Designing a nanobody against a FeoA-like domain

A lone tyrosine stands on a beta strand of the target, a ferrous iron transporter FeoA-like domain-containing protein, in a patch that also holds acidic residues, arginines and methionines. The binder is a nanobody of 123 residues with three variable loops, CDR1 to CDR3. Every structure and outcome here comes from a structural model, and none has been confirmed by measurement.

Target sequence: MSGPHEKKGTKMEQGQTMTLRDVPVGERARVKKLSGEGAVKRHIMDMGITKGVEVFVRKVAPLGDPLEVTVRGYELSLRKSEAENVLVERIA

Starting nanobody: EVQLVESGGGLVKPGGSLRLSCAASGFIPSSLVPAWFRQAPGKEREFVSAIFKGGNTAYADSVKGRFTISRDNAKNSLYLQMNSLRAEDTAVYYCAALLVGDLGRRSSDLDVWGQGTLVTVSS

In silico complex, binder last:
């Protein structure tokens, strides 16, 4: 039943892919894949953000950038431009 | 090919501050992430902080807000400013240049480690 090639934004409620930039403060998400150019993608992977990793959004700086996240047990600073390349599913 | 040498360790009272320095003797390949680790007596070496290309920083929860990592590319140096020191911060502190994902997760033959500098926080 659910097998057709879907356009962006499936109609299913849970599990819809979004970017880490869009995850609200105080919520967790799981990395599905990385997008963007190879150098940007490599940089994000270098920081420990890889498929299957859980990321918790702790806070966003007053100017909206950077985000502070918890990943792999450490606190990591991310720019919104970096977070836009991290495709995630929200975790309740 | 890169050699790392730490300095700035010593004895300090709780609540005090120290600044550690790490000088690199060669080019740190861009694939390696500058980082600080520490090892207390009888414990495994643990991640303290790292600084990535583009300036992103990572900190262990136990040091967040008290320690600040920085680098000076012109001097080929890495620093760790340690404030509000506590007895539990007593350890040998190591400067390292590590492959990504090695922030305490796995070792690699490409990793470079310094010899360490002792920090003692004691009344």

Residues are numbered sequentially along each chain, with no antibody numbering scheme. Each step is made on the best design so far and compared with it.

1. Do Phe52Ser, Lys53Val and Asn56Arg in the binder's CDR2, together with Leu103Val in CDR3, favour or disfavour binding? Prediction: They disfavour it. Neither the starting nanobody nor this variant can be placed reliably on the target, so there are no contacts to explain the decline. No single substitution can be blamed, and all four are dropped.

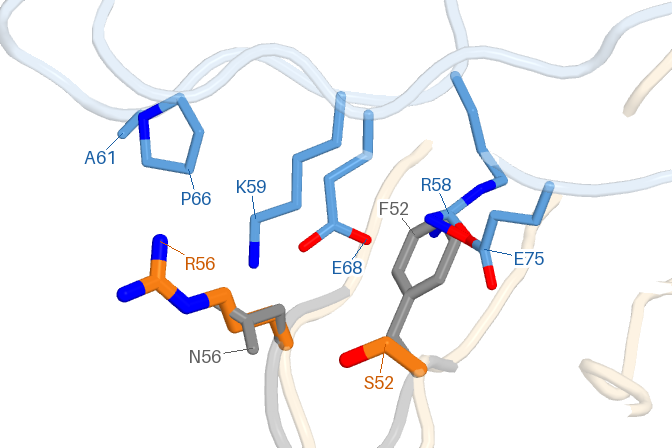
Asn56Arg and Phe52Ser near target Arg58, Lys59, Glu68 and Glu75, with the old binder laid onto the new pose, old side chains gray, new ones orange and target residues blue. Here and below, any dashes link polar atoms that lie close in one sampled model; only those that persist from model to model count as bonds in the text.

2. Does Gly54Asp, in CDR2, make a better binder than the best design so far? Prediction: No, a poorer one. A flexible glycine gives way to a short, negatively charged side chain, but the binding position remains uncertain, so the cost cannot be traced to a contact.

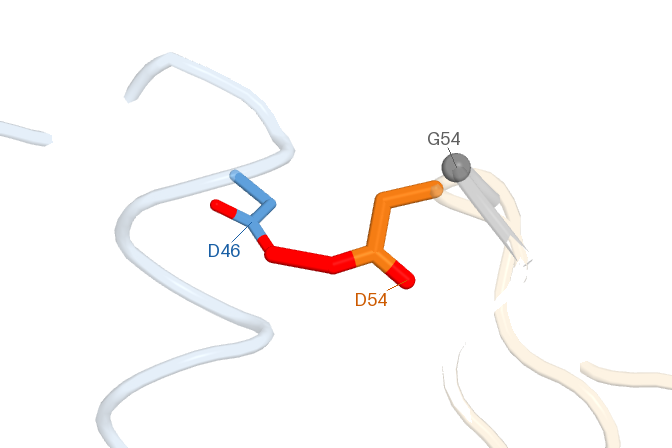
Gly54Asp near target Asp46, with the old binder laid onto the new pose.

3. Is the Phe52Ile variant expected to bind more strongly? Prediction: No, it appears to bind more weakly. This CDR2 position stays hydrophobic but loses its aromatic ring. With no dependable pose for either version, the reason is unclear, and the starting nanobody remains the best design so far.

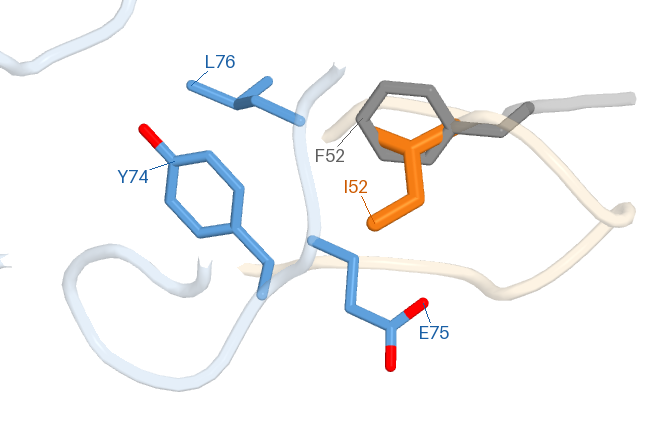
Phe52Ile near target Tyr74, Glu75 and Leu76, with the old binder laid onto the new pose.

4. Which word fits the binding of the Gly54Leu variant, stronger or weaker? Prediction: Stronger. The nanobody now takes a defined position, in which Leu54 of CDR2 rests against the target's His43, on a helix, and its backbone forms a hydrogen bond with target Arg79. Leucine probably offers the histidine ring a nonpolar surface that neither glycine nor aspartate can supply. Gly54Leu is carried forward.

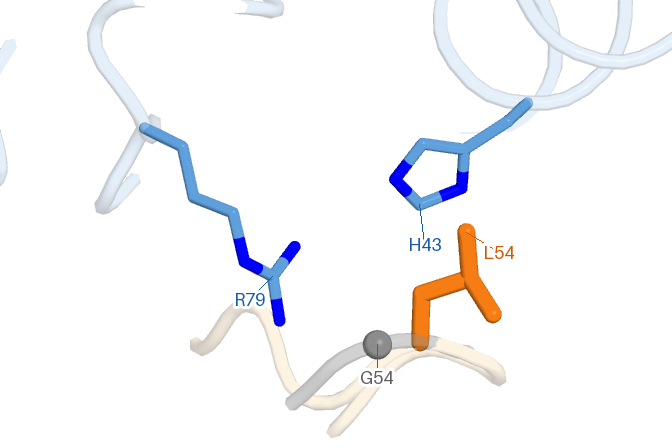
Gly54Leu with target His43 and Arg79.

5. Is the effect of Val33Thr on affinity enhancing, neutral or detrimental? Prediction: Enhancing. This CDR1 residue makes no lasting contact with the target before or after, so contacts do not explain the gain. Threonine keeps valine's branched shape while replacing a methyl group with a hydroxyl, which might help settle the binder's own loops. Val33Thr is kept.

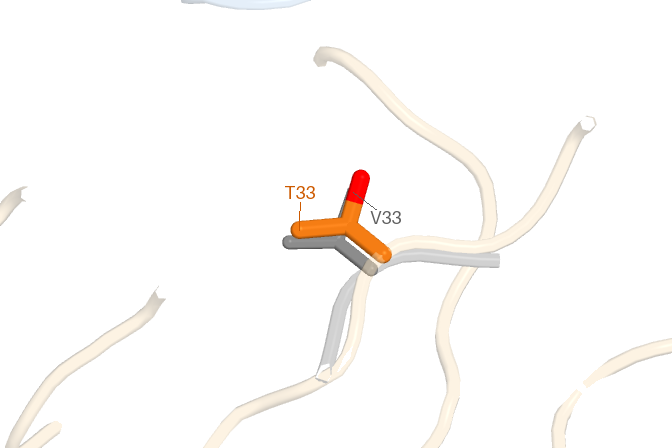
Val33Thr, with no target residue close enough to be drawn.

6. Would Leu103Met set this binder back? Prediction: Yes, binding worsens. Leu103, in CDR3, lies against the target's strand tyrosine, Tyr74, and methionine does the same. Since the partner is unchanged, the difference may lie in fit: branched leucine could suit the ring better than a longer, more flexible chain. Leucine stays.

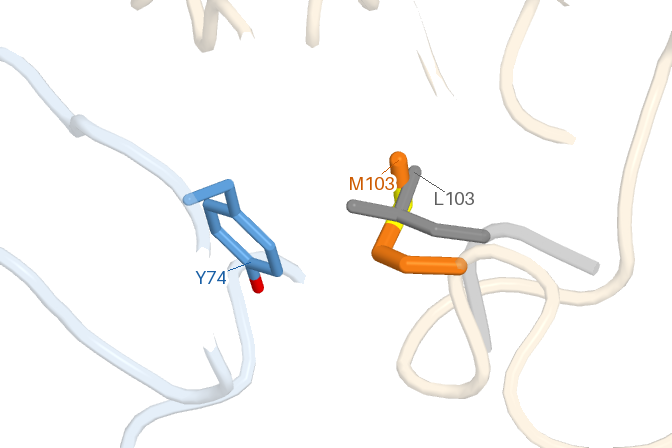
Leu103Met with target Tyr74.

7. Does Gly101Asp, in CDR3, favour or disfavour binding? Prediction: It strongly disfavours it. The backbone of Gly101 forms a hydrogen bond with the backbone of target Asp46, whereas aspartate only grazes target Met45 and Arg72. The binder's Leu54 and Asn56 also lose their hydrogen bonds to target Arg79, and a new salt bridge from binder Lys64 to target Glu75 does not compensate. Glycine likely allows a close approach that is difficult for a larger, negative residue beside an acidic partner, and it is retained.

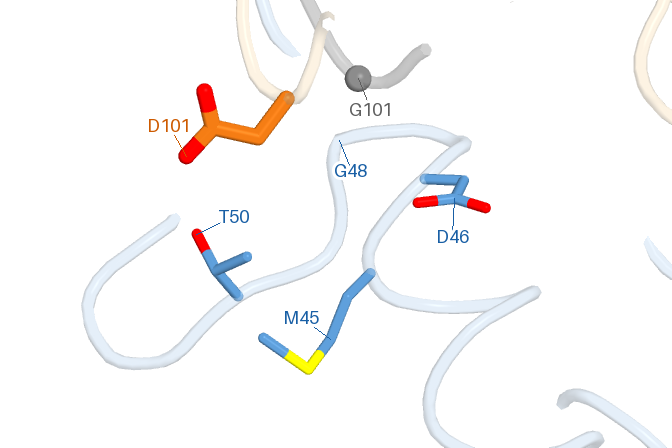
Gly101Asp with target Met45, Asp46, Gly48 and Thr50.

8. Is the Leu54Glu version a better binder than the best design so far? Prediction: No, it is a far poorer one. Glutamate still meets target His43 and keeps the backbone hydrogen bond to target Arg79, but the nanobody shifts on the target. Taken with the earlier aspartate, this suggests that negative charge is unwelcome at position 54, perhaps because the site includes the target's acidic Asp46 and Glu82. Leu54 stays.

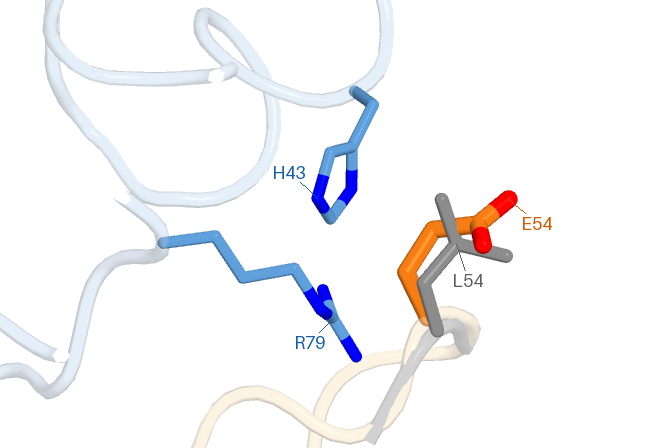
Leu54Glu with target His43 and Arg79.

9. Is the Arg105Ser variant expected to bind more strongly? Prediction: No, it appears to bind much more weakly. Arg105, in CDR3, lies along target Arg72 despite their like charges and forms a hydrogen bond with its backbone. Serine holds no such contact. Binder Val100 gains packing against target Met47, but the bond between binder Gly101 and target Asp46 disappears. In this version of the loop, the long arginine seems to serve as a brace, and it remains in place.

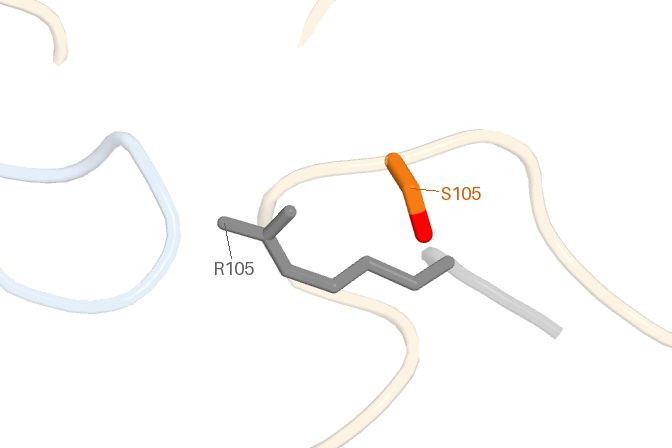
Arg105Ser, with the old binder laid onto the new pose and no target residue near enough to draw.

10. Is binding stronger or weaker with Leu103Val on its own? Prediction: Much weaker. Valine is a carbon shorter than leucine and scarcely reaches target Tyr74, and the backbone bond from binder Gly101 to target Asp46 is lost as well. Alongside the methionine result, this implies that hydrophobicity alone is not enough at position 103, and that reach and shape both count. Leu103 is retained.

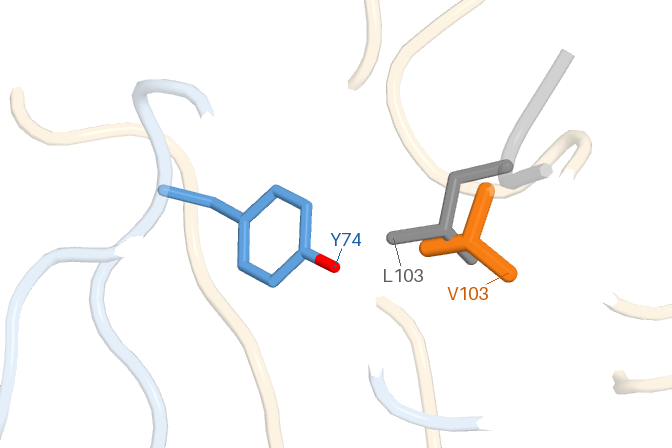
Leu103Val with target Tyr74.

11. Should Tyr59Phe be classed as enhancing, neutral or detrimental to affinity? Prediction: Neutral. This CDR2 residue forms a backbone-to-backbone hydrogen bond with Glu75 on a target strand, and phenylalanine preserves it. A main-chain bond makes no use of the tyrosine hydroxyl, which is probably why its removal matters so little. The substitution is not adopted.

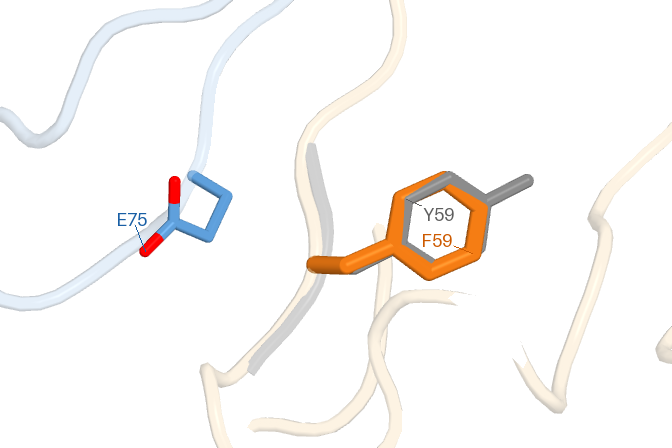
Tyr59Phe with target Glu75.

12. Would Leu54Tyr be a move backward? Prediction: No, more like standing still. Tyrosine reproduces leucine's packing against target His43 and the backbone bond to target Arg79, although binder Val100 comes away from target Asp46. Position 54 thus seems to accept either an aliphatic or an aromatic side chain of some bulk, provided it is uncharged. The best design so far keeps leucine.

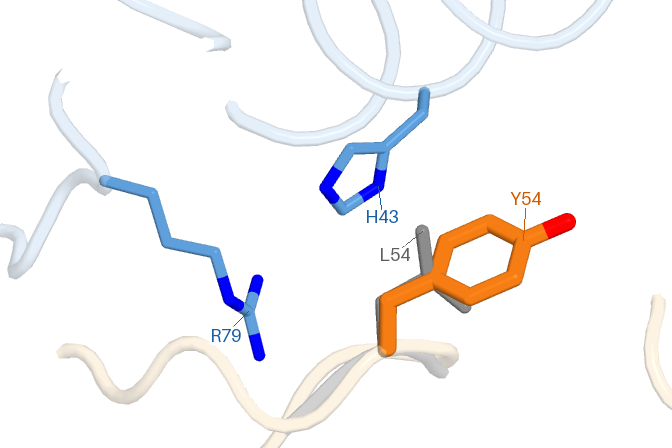
Leu54Tyr with target His43 and Arg79.

13. Does Leu98Val, near the start of CDR3, favour or disfavour binding? Prediction: It favours it. Neither side chain touches the target consistently, so there is no direct explanation at the interface. A smaller residue that branches close to the backbone may support the base of the loop differently, though that is conjecture. Leu98Val joins Gly54Leu and Val33Thr in the best design so far.

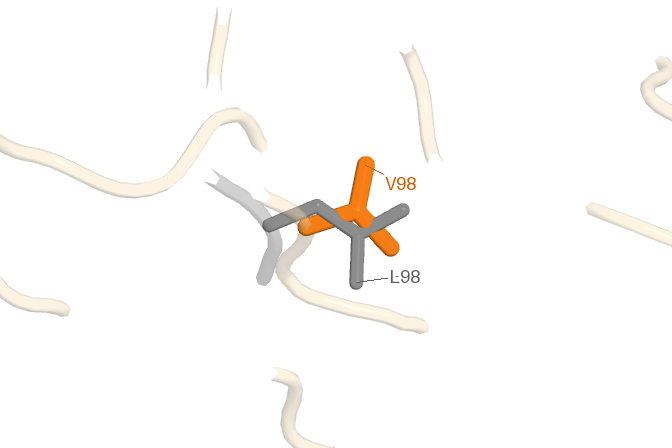
Leu98Val, with no target residue close enough to be drawn.

14. Does Arg106Gln give a better binder than the best design so far? Prediction: No, a much poorer one. This CDR3 position has no stable partner on the target as either arginine or glutamine. Yet binder Gly101 loses its backbone bond to target Asp46, and binder Arg105 loses its bond to the backbone of target Arg72. Arg106 may therefore help hold the loop in a shape that lets its neighbours reach the target, and it is kept.

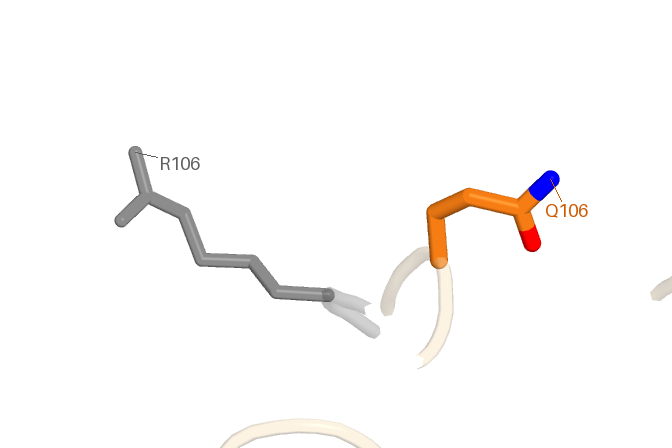
Arg106Gln, with the old binder laid onto the new pose and no target residue near enough to draw.

15. Is the Leu99Gly variant expected to bind more strongly? Prediction: No, it appears comparable. Neither leucine nor glycine at this CDR3 position stays in touch with the target. Removing a whole side chain and freeing the backbone has little net effect, which suggests that this leucine is dispensable. The substitution is not taken up at this step.

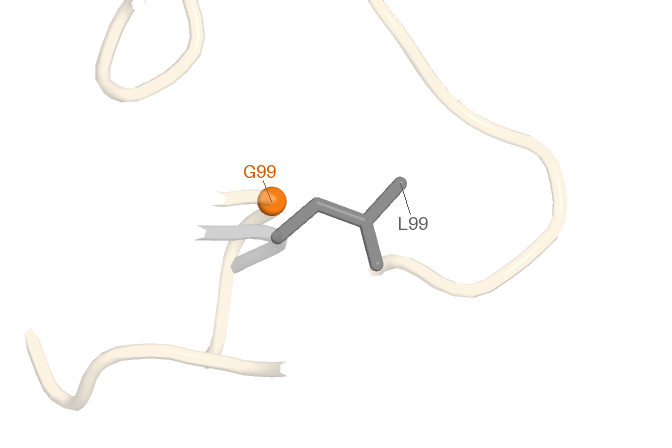
Leu99Gly, with no target residue close enough to be drawn.

16. Which describes binding with Leu110Ser, stronger or weaker? Prediction: Neither; it is about equal. Position 110, late in CDR3, has no persistent target contact whether hydrophobic or polar. Binder Arg105 does lose its hydrogen bond to the backbone of target Arg72, so that bond alone seems not to be decisive. Leu110 remains.

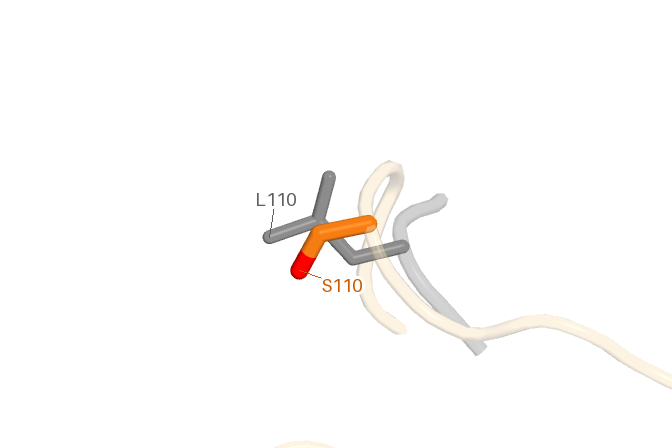
Leu110Ser, with no target residue close enough to be drawn.

17. Is Arg105Gly enhancing, neutral or detrimental to affinity? Prediction: Detrimental. Glycine gives up the arginine's packing and hydrogen bonding with target Arg72. Binder Val100 and Gly101 lose their contacts with target Asp46, and binder Lys64 no longer rests on target Glu75. New packing of binder Phe52 against target Asp46, and of Val100 against target Met47, apparently falls short of replacing them. As with serine, taking away this arginine alone seems to unsettle CDR3, and the variant is set aside.

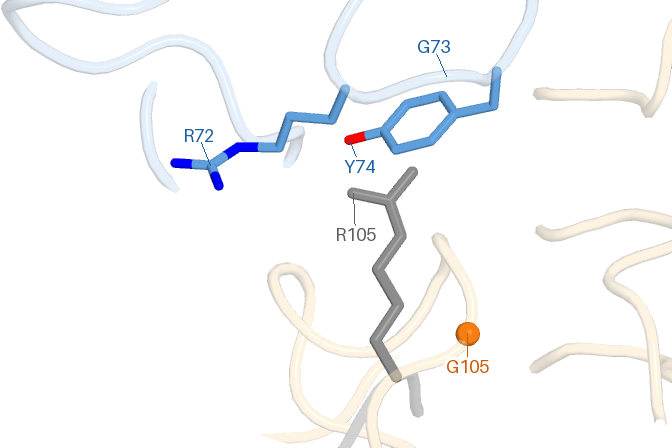
Arg105Gly with target Arg72, Gly73 and Tyr74.

18. Would Leu99Gly, Asp102Ser, Arg105Gly and Ser107Leu, made together in CDR3, be a move backward? Prediction: No, a move forward. None of the four new residues holds a lasting target contact, and of the old ones only Arg105 does, with target Arg72. Binder Phe52 gains packing against target Asp46, while binder Gly101 loses its backbone bond to that residue. Both changes also occur with Arg105Gly alone, so they do not explain the gain. Singly, Leu99Gly is predicted to be neutral and Arg105Gly harmful, and the other two are untested alone, so the credit belongs to the combination. Removing a negative and a positive charge together may let the loop settle without its arginine brace. All four substitutions are kept.

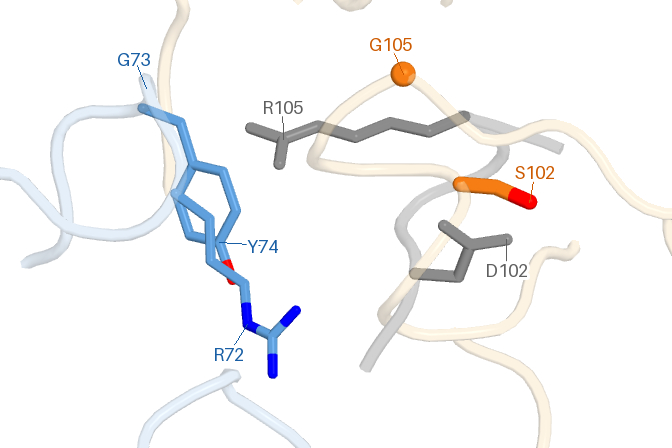
Arg105Gly and Asp102Ser with target Arg72, Gly73 and Tyr74.

The best design overall comes from step 18 and carries Val33Thr, Gly54Leu, Leu98Val, Leu99Gly, Asp102Ser, Arg105Gly and Ser107Leu. It is predicted to bind far better than the starting nanobody, and its interface is modelled with confidence.

Final sequence: EVQLVESGGGLVKPGGSLRLSCAASGFIPSSLTPAWFRQAPGKEREFVSAIFKLGNTAYADSVKGRFTISRDNAKNSLYLQMNSLRAEDTAVYYCAAVGVGSLGGRLSDLDVWGQGTLVTVSS

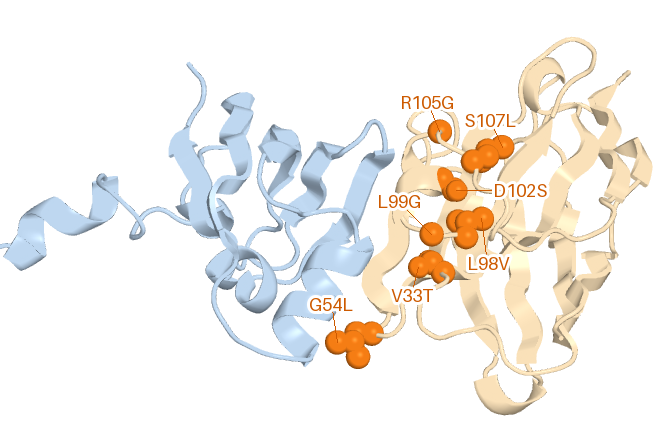
The whole final complex, with the target pale blue, the binder pale orange and the side chains that differ from the start as orange spheres.

What does this target want from a binder? The predictions favour an interface built largely on CDR2. The binder's Thr57 and Tyr59 pair through their backbones with the target's strand residues Ser77 and Glu75, and phenylalanine serves about as well at 59. Binder Asn56 supplies a small polar side chain, hydrogen bonding with target His43, Arg79, Glu82 and the Ser77 backbone while resting against Met47. The aromatic Phe52 of the binder covers target Asp46, Met47 and Leu76. At binder position 54, facing target His43, the predictions favour a bulky, uncharged residue such as leucine or tyrosine.

The target's Tyr74 is met by the binder's nonpolar Phe47, Ala58 and Leu103, with leucine modelled as better than methionine and much better than valine at 103. Binder Val100 adds packing against target Asp46. In the binder's framework, Lys64 forms a salt bridge with target Glu68, while Asp61 sits near the like charge of target Glu75, a possible liability that no step tests.

The predictions argue against acidic residues at binder positions 54 and 101, a shorter side chain at 103, and glutamine in place of Arg106. They disfavour serine or glycine at 105 as a lone substitution, though glycine is accepted within a wider change to the loop. They also favour Thr33 and Val98, which have no steady partner on the target, so residues that may shape the loops deserve attention alongside those that touch it.